# Side-chain swaps in a nanobody directed at HigA

The target is a putative killer suppression protein, HigA, from Porphyromonas. The binder is a 122-residue nanobody, numbered sequentially rather than by an antibody convention.

Target sequence: MIIEFDNSTIRKTCSSVANAVKAHGKIRADKLFLRLAQIKAANTEDEFKYLPGRFHQLKGSRIGQWSCSLDGNWRLIFRVELRDDGSYAVIIEVIDYH

Starting nanobody: QVQLVESGGGLVQPGGSLRLSCAASGFTISKAVMGWYRQAPGKQRELVARFVFGEGAYYADSVKGRFTISGDNAKNTVYLQMNSLKPEDTAVYYCNAIRYGSRGTFDVYDYWGQGTQVTVSS

Predicted complex (target, then binder):
């Protein structure tokens, strides 16, 4: 599916390896780009629950969003939008999740 | 440059086994989403298995329990062990790698091998 970024902060972080490393360090940045590659490779939202990386749908105030693991308690948050020209994964944020 | 070379295909009887190999060069398999796809004549290419080194694998329902994807970092090689082969498994099998770019904007690169033929027939 096609990758988009929800806001300027996450777009800047993901705009280059150097920016991601500066924001999160090498280990987390490497995981971030691996997760983005997994998301891009997926054709359907159903595939995420079978991918390595603890992909799962969120509930409550985050209903309609997905979480996957980076390092430690850090997570990548995104949503999927079905549009006329295909499925889009909109990347929302990298957060420390307790 | 990035290169994926498949090997290990051939003719095998139903119930038989084959092990496919995908030798990668120009990148480290531990930094990529590795996969096997297959295409039967007149059909669309379909996902067989995906592998993220150190994290695990995904299998299509049609091959789950019969096929195993694995990696050897020292040889930079991904394998597909195919057991209990059926005529329906007859296809060209393609190795695939998806990796992020190292410079500039977010870039994800999609690499394919040339394929190896697997034929399951009596």
């Amino acid at each position: 599916m096609i990758i988009e970024f929800d806001n300027s902060t996450i777009r800047k972080t993901c705009s280059s390896v150097a920016n991601a490393v500066k924001a999160h360090g090498k280990i987390r940045a490497d995981k971030l780009f691996l997760r983005l590659a997994q998301i891009k490779a997926a054709n359907t939202e159903d595939e995420f629950k079978y991918l390595p990386g603890r992909f799962h749908q969120l509930k409550g105030s985050r209903i309609g969003q997905w979480s996957c693991s980076l390092d430690g308690n850090w997570r990548l948050i995104f949503r999927v939008e079905l549009r006329d020209d295909g499925s889009y994964a909109v990347i929302i944020e990298v957060i420390d999740y307790h | 440059q990035v290169q994926l070379v498949e090997s290990g295909g051939g003719l095998v009887q139903p119930g038989g086994s084959l092990r496919l190999s995908c030798a990668a060069s120009g990148f480290t398999i531990s930094k990529a989403v590795m996969g096997w796809y297959r295409q039967a004549p007149g059909k669309q290419r379909e996902l067989v298995a995906r592998f993220v080194f150190g994290e695990g694998a995904y299998y299509a329902d049609s091959v789950k329990g019969r096929f195993t994807i694995s990696g050897d970092n020292a040889k930079n090689t991904v394998y597909l062990q195919m057991n209990s082969l059926k005529p329906e498994d007859t296809a060209v099998y393609y190795c695939n790698a998806i990796r992020y770019g190292s410079r500039g904007t977010f870039d994800v690169y999609d690499y394919w091998g040339q394929g190896t033929q697997v034929t399951v027939s009596s």

The site centers on a target helix running through Phe33, Leu34, Ala37 and Ala41, against which the nanobody's three binding loops, CDR1 to CDR3, place nonpolar side chains. Around them, binder Lys31 pairs with target Asp30, binder Arg50 with target Glu47, and binder Glu55 with target Lys31 and Arg35. All structures and outcomes are computed, and none has been confirmed by experiment.

## 1. Gly54 to Ser, Tyr58 to Phe

This CDR2 mutant is predicted to gain considerable affinity over the starting design. Position 54 has no stable contact before or after, and Phe58 loses the tyrosine's contact with target Tyr50. The nanobody shifts, moving its Phe106 from target Ile3 onto Ser15, Ser16 and Val17, which may explain the gain. Both swaps are kept.

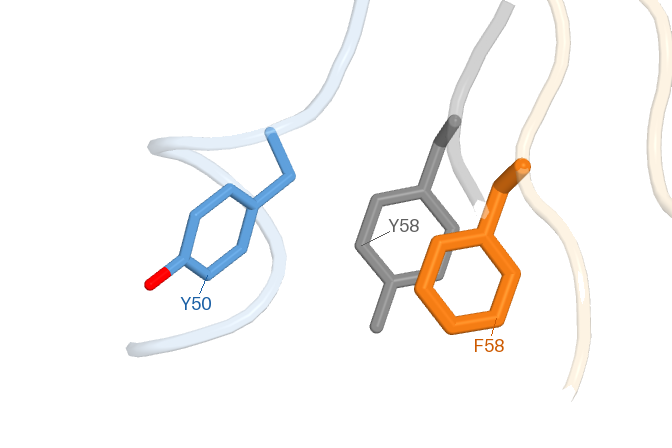
Tyr58 to Phe beside target Tyr50, with the old side chain gray, the new one orange and target residues blue. These views use one predicted model apiece and draw its polar contacts as dashes; the discussion ignores those that don't recur across predictions.

## 2. Tyr100 to Phe, Phe106 to Leu

According to the model, these CDR3 swaps sharply decrease binding relative to the best design so far. Phe100 keeps target Phe33 and Leu36 and adds Ala37. Leu106, however, trades the ring's broad contact with target residues 14 to 17 and Phe33 for Phe5, suggesting that it is too small for that surface. Neither swap is kept.

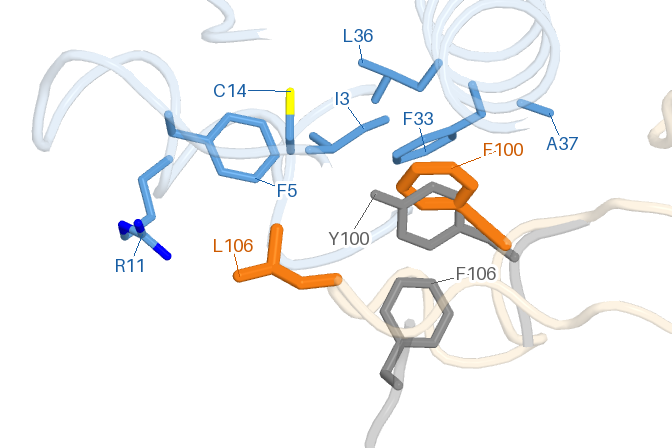
Phe106 to Leu and Tyr100 to Phe near target Phe5, Cys14 and Phe33, with the old binder overlaid on the new pose.

## 3. Gly56 to Ser, Ile98 to His, Tyr100 to Arg

If these swaps are introduced, predicted binding weakens greatly. The model cannot place the mutant reliably, so it is dropped. Previously, Gly56 grazed target Pro52, Ile98 covered target Ala37 and Ala41, and Tyr100 met target Phe33 and Leu36. Polar or charged groups plausibly suit that greasy surface poorly.

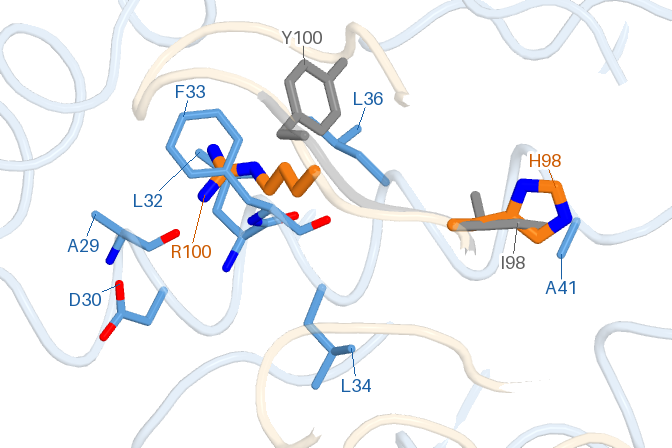
Tyr100 to Arg and Ile98 to His, overlaid on the earlier pose near target Phe33, Leu36 and Ala41.

## 4. Ile98 to Val, Val108 to Leu

This mutant is predicted to bind more tightly than the best design so far. The smaller Val98 keeps target Ala37 and exchanges Ala41 for Lys40, while the longer Leu108 adds target Leu36 to Ala37 and Lys40. Binder Asp110 also gains a salt bridge to target Lys40. The pair seems to fit the helix better, and both swaps carry forward.

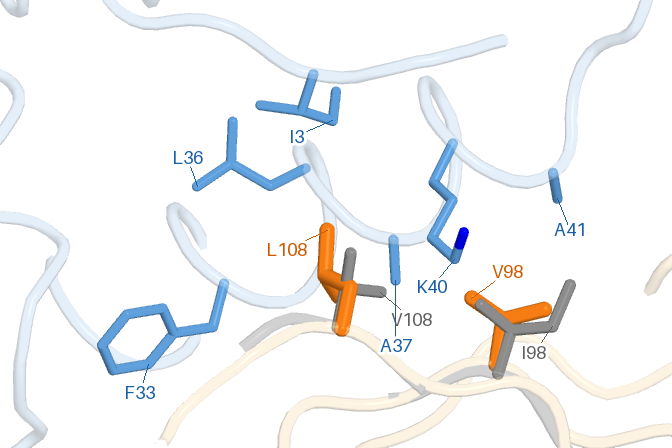
Val108 to Leu and Ile98 to Val against target Leu36, Ala37, Lys40 and Ala41.

## 5. Lys31 to Ser, Val33 to Ala, Tyr100 to Leu

If these swaps are made, predicted binding is poorer. Ser31 removes a positive charge near target Lys26 and only brushes Leu34. Ala33 retains target Ala37 and Gln38, and Leu100 keeps target Phe33 but trades Leu36 for Val17. Binder Phe106 slips off target Ser16 and Val17 toward Phe5 and Cys14. No single cause is evident, and the mutant is set aside.

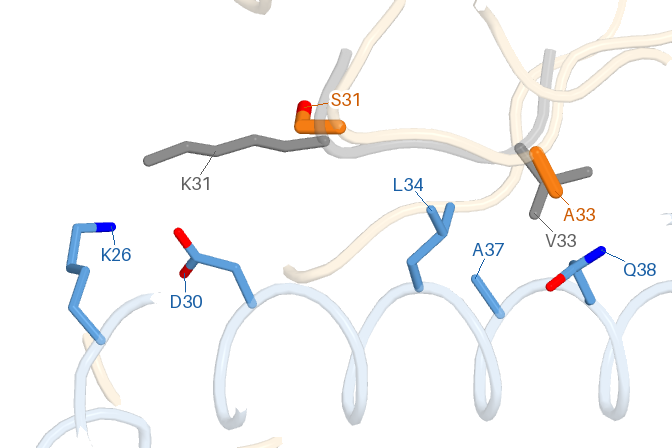
Val33 to Ala and Lys31 to Ser near target Lys26, Leu34, Ala37 and Gln38.

## 6. Lys31 to Gln, Ala32 to Leu, Val98 to Trp

This mutant is computed to bind far less strongly than the best design so far. It has no dependable pose and is discarded. Ala32 only skimmed target Leu34, but Val98 sat against target Ala37 and Lys40, where tryptophan may be too bulky.

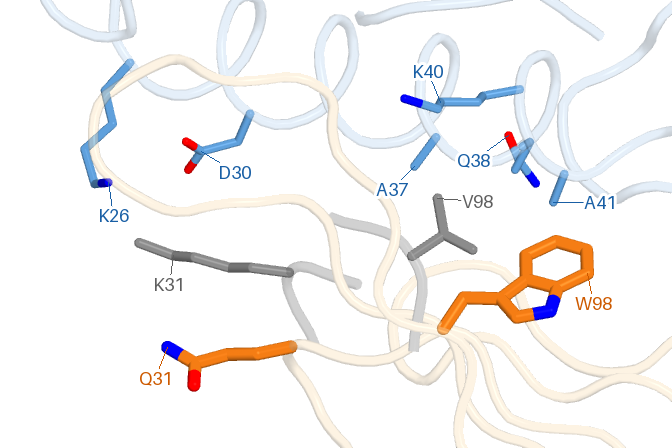
Val98 to Trp and Lys31 to Gln near target Lys26, Asp30, Ala37 and Lys40.

## 7. Phe106 to Leu, Leu108 to Gln

The mutant is expected to lose much of its affinity. Leu106 touches target Phe33 and Leu36 but abandons residues 15 to 17. Gln108 gives up leucine's nonpolar contacts and makes a backbone hydrogen bond to target Lys40. The pose shifts, and binder Val52 leaves target Gln38 and Pro52. Lost hydrophobic contact is the likely cost, and neither swap stays.

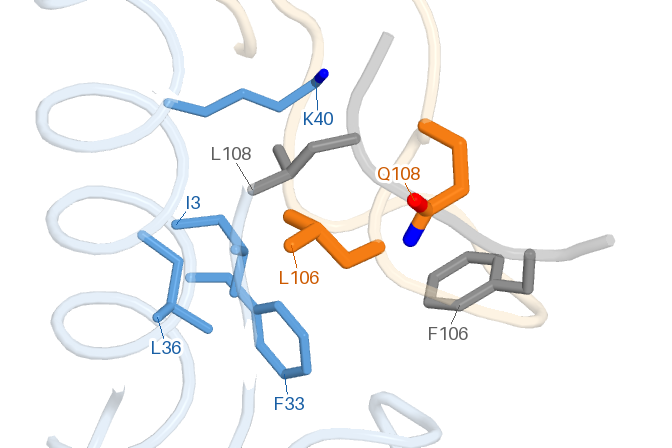
Phe106 to Leu and Leu108 to Gln near target Phe33, Leu36 and Lys40, with the old binder overlaid on the new pose.

## 8. Ser30 to Asn, Val33 to Ile, Arg50 to Met

In the model, these swaps decrease binding substantially. Met50 rests on target Leu51 but cannot reproduce arginine's salt bridge to target Glu47 or its hydrogen bond to the Ala41 backbone. Ile33 trades target Gln38 for Leu34, Asn30 has no lasting contact, and the nanobody moves. Losing the arginine anchor probably contributes, and the mutant is dropped.

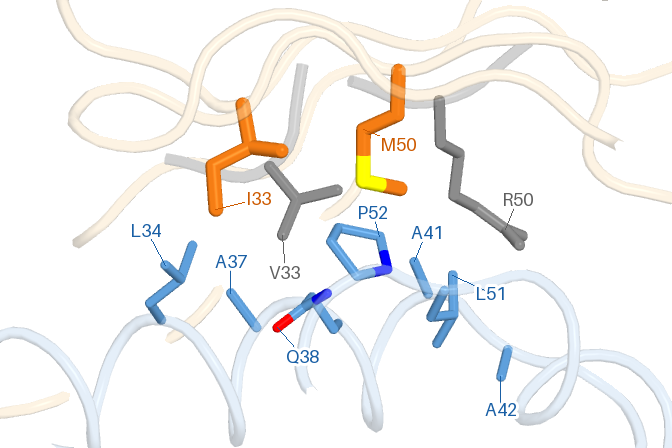
Val33 to Ile and Arg50 to Met near target Leu34, Ala37, Ala41 and Leu51.

## 9. Ser30 to Lys, Tyr100 to Phe, Leu108 to Phe

With these swaps introduced, predicted binding weakens markedly. Lys30, like serine, hardly reaches target Leu34. Phe100 trades target Leu36 for Val17, and Phe108 adds target Ile3. Binder Phe106 meanwhile loses target Ser16, Val17 and Phe33, suggesting that the neighboring rings crowd it out. None of the swaps is retained.

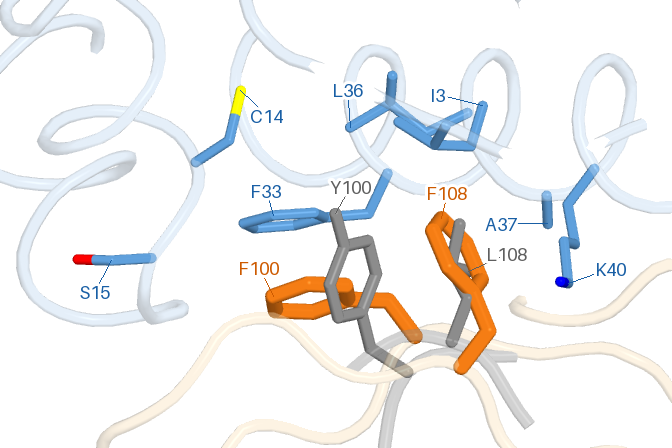
Leu108 to Phe and Tyr100 to Phe near target Ile3, Phe33, Leu36 and Lys40.

## 10. Arg50 to Phe, Glu55 to Tyr, Ala57 to Leu

On the model's evidence, this mutant may well bind far less tightly than the best design so far. No trustworthy pose emerges, and it is rejected. The aromatic replacements cannot form CDR2's salt bridges to target Glu47, Lys31 and Arg35, a plausible cause. Leu57 also adds bulk where alanine just reached target Tyr50.

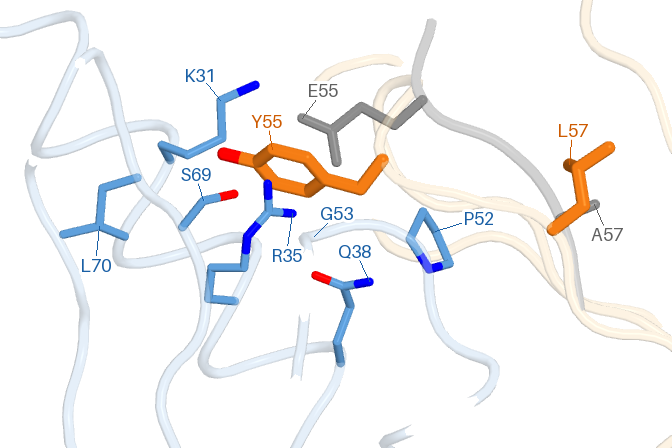
Glu55 to Tyr and Ala57 to Leu, overlaid on the earlier pose near target Lys31, Arg35 and Pro52.

## 11. Arg99 to Ala, Tyr100 to Leu, Asp107 to Gly

If these swaps are made, binding is expected to be better. Positions 99 and 107 have no stable target contact in either form, and Leu100 keeps target Phe33 but releases Leu36. Binder Phe58 and Asp110 lose contacts with target Tyr50 and Lys40, respectively. The contacts do not explain the gain, which might reflect loop shape. All three swaps carry forward.

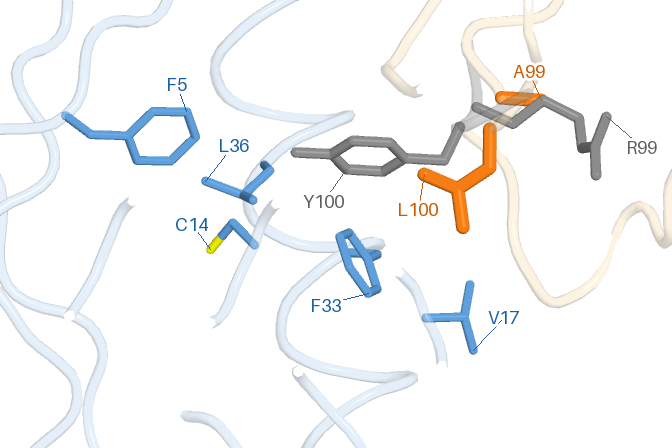
Tyr100 to Leu and Arg99 to Ala near target Val17, Phe33 and Leu36.

## 12. Val52 to Gly, Phe106 to Leu

This mutant binds much less strongly in the model than the best design so far. Gly52 vacates valine's place against target Leu34, Gln38 and Pro52, and Leu106 keeps only a glancing contact with target Ser15. The salt bridge from binder Lys31 to target Asp30 also disappears. Stripping two nonpolar patches likely accounts for the decline, and both swaps are dropped.

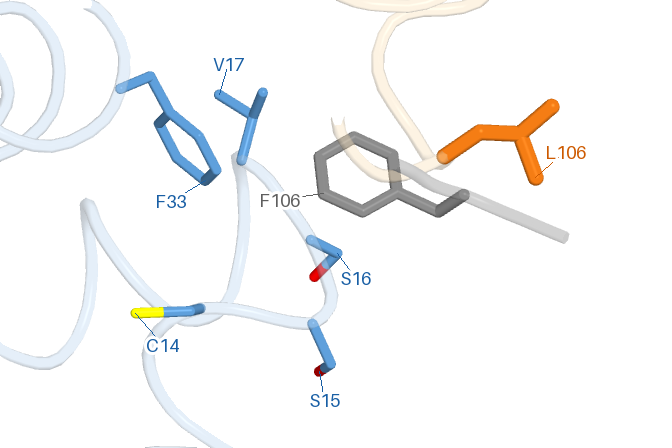
Phe106 to Leu beside target Ser15, Ser16, Val17 and Phe33.

## 13. Val52 to Leu, Tyr109 to Arg

The mutant is predicted to lose considerable affinity. Leu52 keeps target Leu34 and Gln38 but misses Pro52, while Arg109, like tyrosine, only skirts target Lys40. Binder Phe106 loses target Val17 and Phe33, and binder Lys31 loses target Asp30. The longer leucine or the added charge may unsettle the fit, and neither is kept.

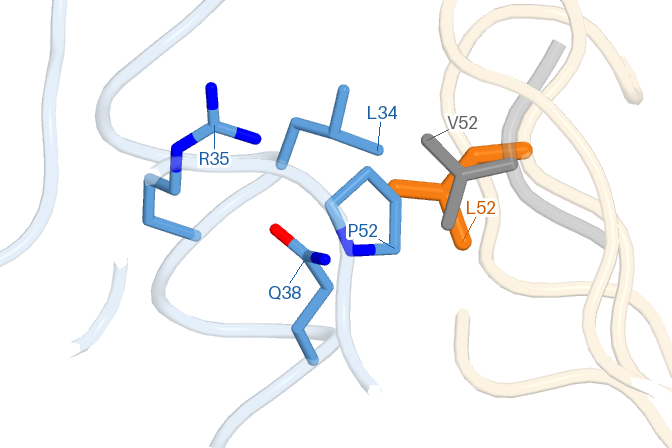
Val52 to Leu beside target Leu34, Gln38 and Pro52.

## 14. Val33 to Ala, Arg103 to Gly, Asp110 to Glu

According to the model, these swaps increase binding. Ala33 preserves contact with target Ala37 and Gln38, position 103 remains without a steady partner, and position 110 still only brushes target Lys40. Binder Arg50 gains target Leu51 and binder Phe58 regains target Tyr50, although binder Glu55 leaves target Pro52 and binder Lys31 leaves target Asp30. CDR2 may be seated better, but no swap can be credited alone. All three are adopted.

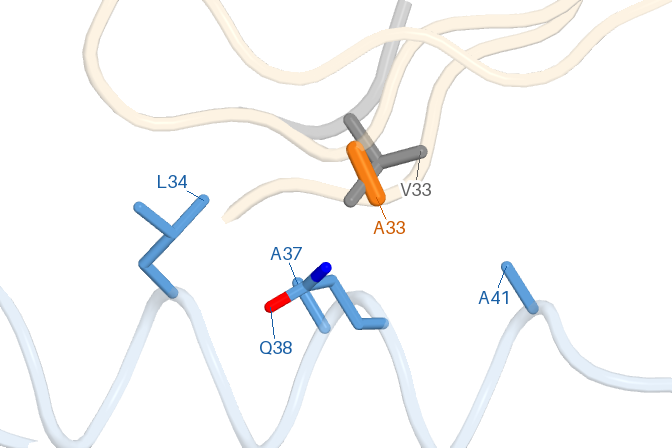
Val33 to Ala facing target Leu34, Ala37, Gln38 and Ala41.

## 15. Lys31 to Ser, Phe58 to Tyr, Gly104 to Pro

If these swaps are introduced, predicted binding stays about the same. Ser31 again removes the like charge near target Lys26, either ring at position 58 rests on target Tyr50, and position 104 has no stable contact. These positions appear tolerant here, and the best design so far stands.

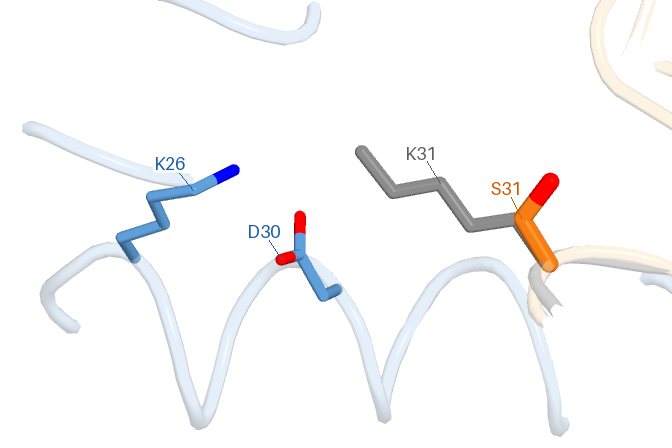
Lys31 to Ser near target Lys26 and Asp30.

## 16. Glu55 to Arg, Leu100 to Tyr

This mutant is modelled as binding less tightly than the best design so far. Tyr100 recovers target Leu36, but Arg55 forfeits the salt bridges to target Lys31 and Arg35, and binder Ala33 loses target Ala37. Reversing the charge beside two basic residues is the likelier cause. The mutant is not kept.

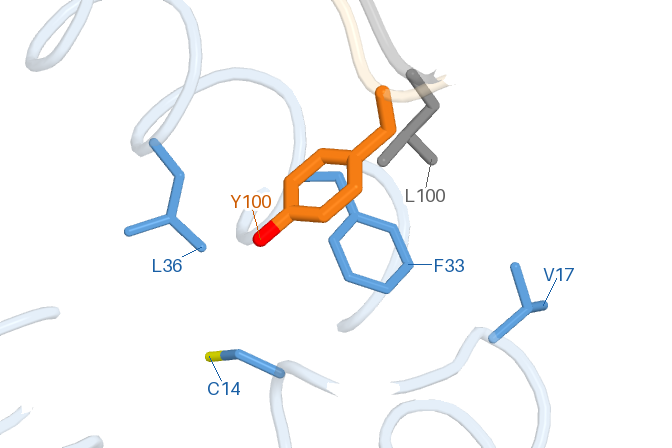
Leu100 to Tyr near target Val17, Phe33 and Leu36.

## What the predictions favor

The best design is mutant 14, which also carries the swaps of mutants 1, 4 and 11. Its interface is confidently modelled, and its predicted binding is far better than the starting design's.

Final sequence: QVQLVESGGGLVQPGGSLRLSCAASGFTISKAAMGWYRQAPGKQRELVARFVFSEGAFYADSVKGRFTISGDNAKNTVYLQMNSLKPEDTAVYYCNAVALGSGGTFGLYEYWGQGTQVTVSS

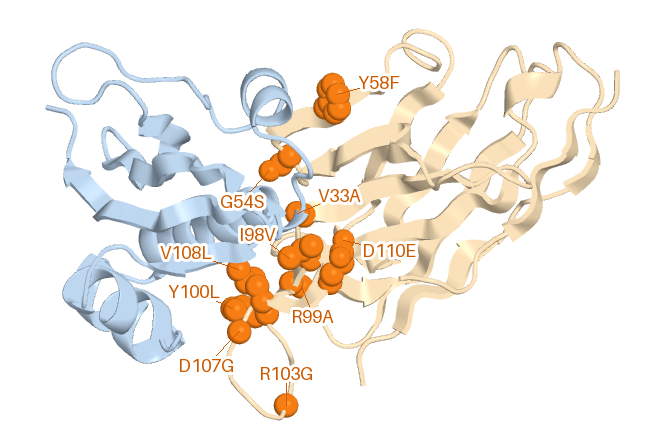
The final complex, with the target pale blue, the binder pale orange and side chains that differ from the start as orange spheres.

Because every mutant combines swaps, the preferences at individual positions are inferences. The predictions favor compact nonpolar binder residues along the target helix: alanine or valine at 33, valine at 52 and 98, and leucine at 108. Leucine or tyrosine at 100 covers target Phe33. Binder Phe106 is best kept aromatic and seated on target Ser15 to Val17 and Phe33, as every mutant with leucine there fares far worse.

At the edges, the predictions favor complementary charges, with binder Arg50 facing target Glu47 and binder Glu55 facing target Lys31 and Arg35. They disfavor removing or reversing those charges, resizing binder Val52, and placing polar or bulky side chains at binder positions 98 and 108.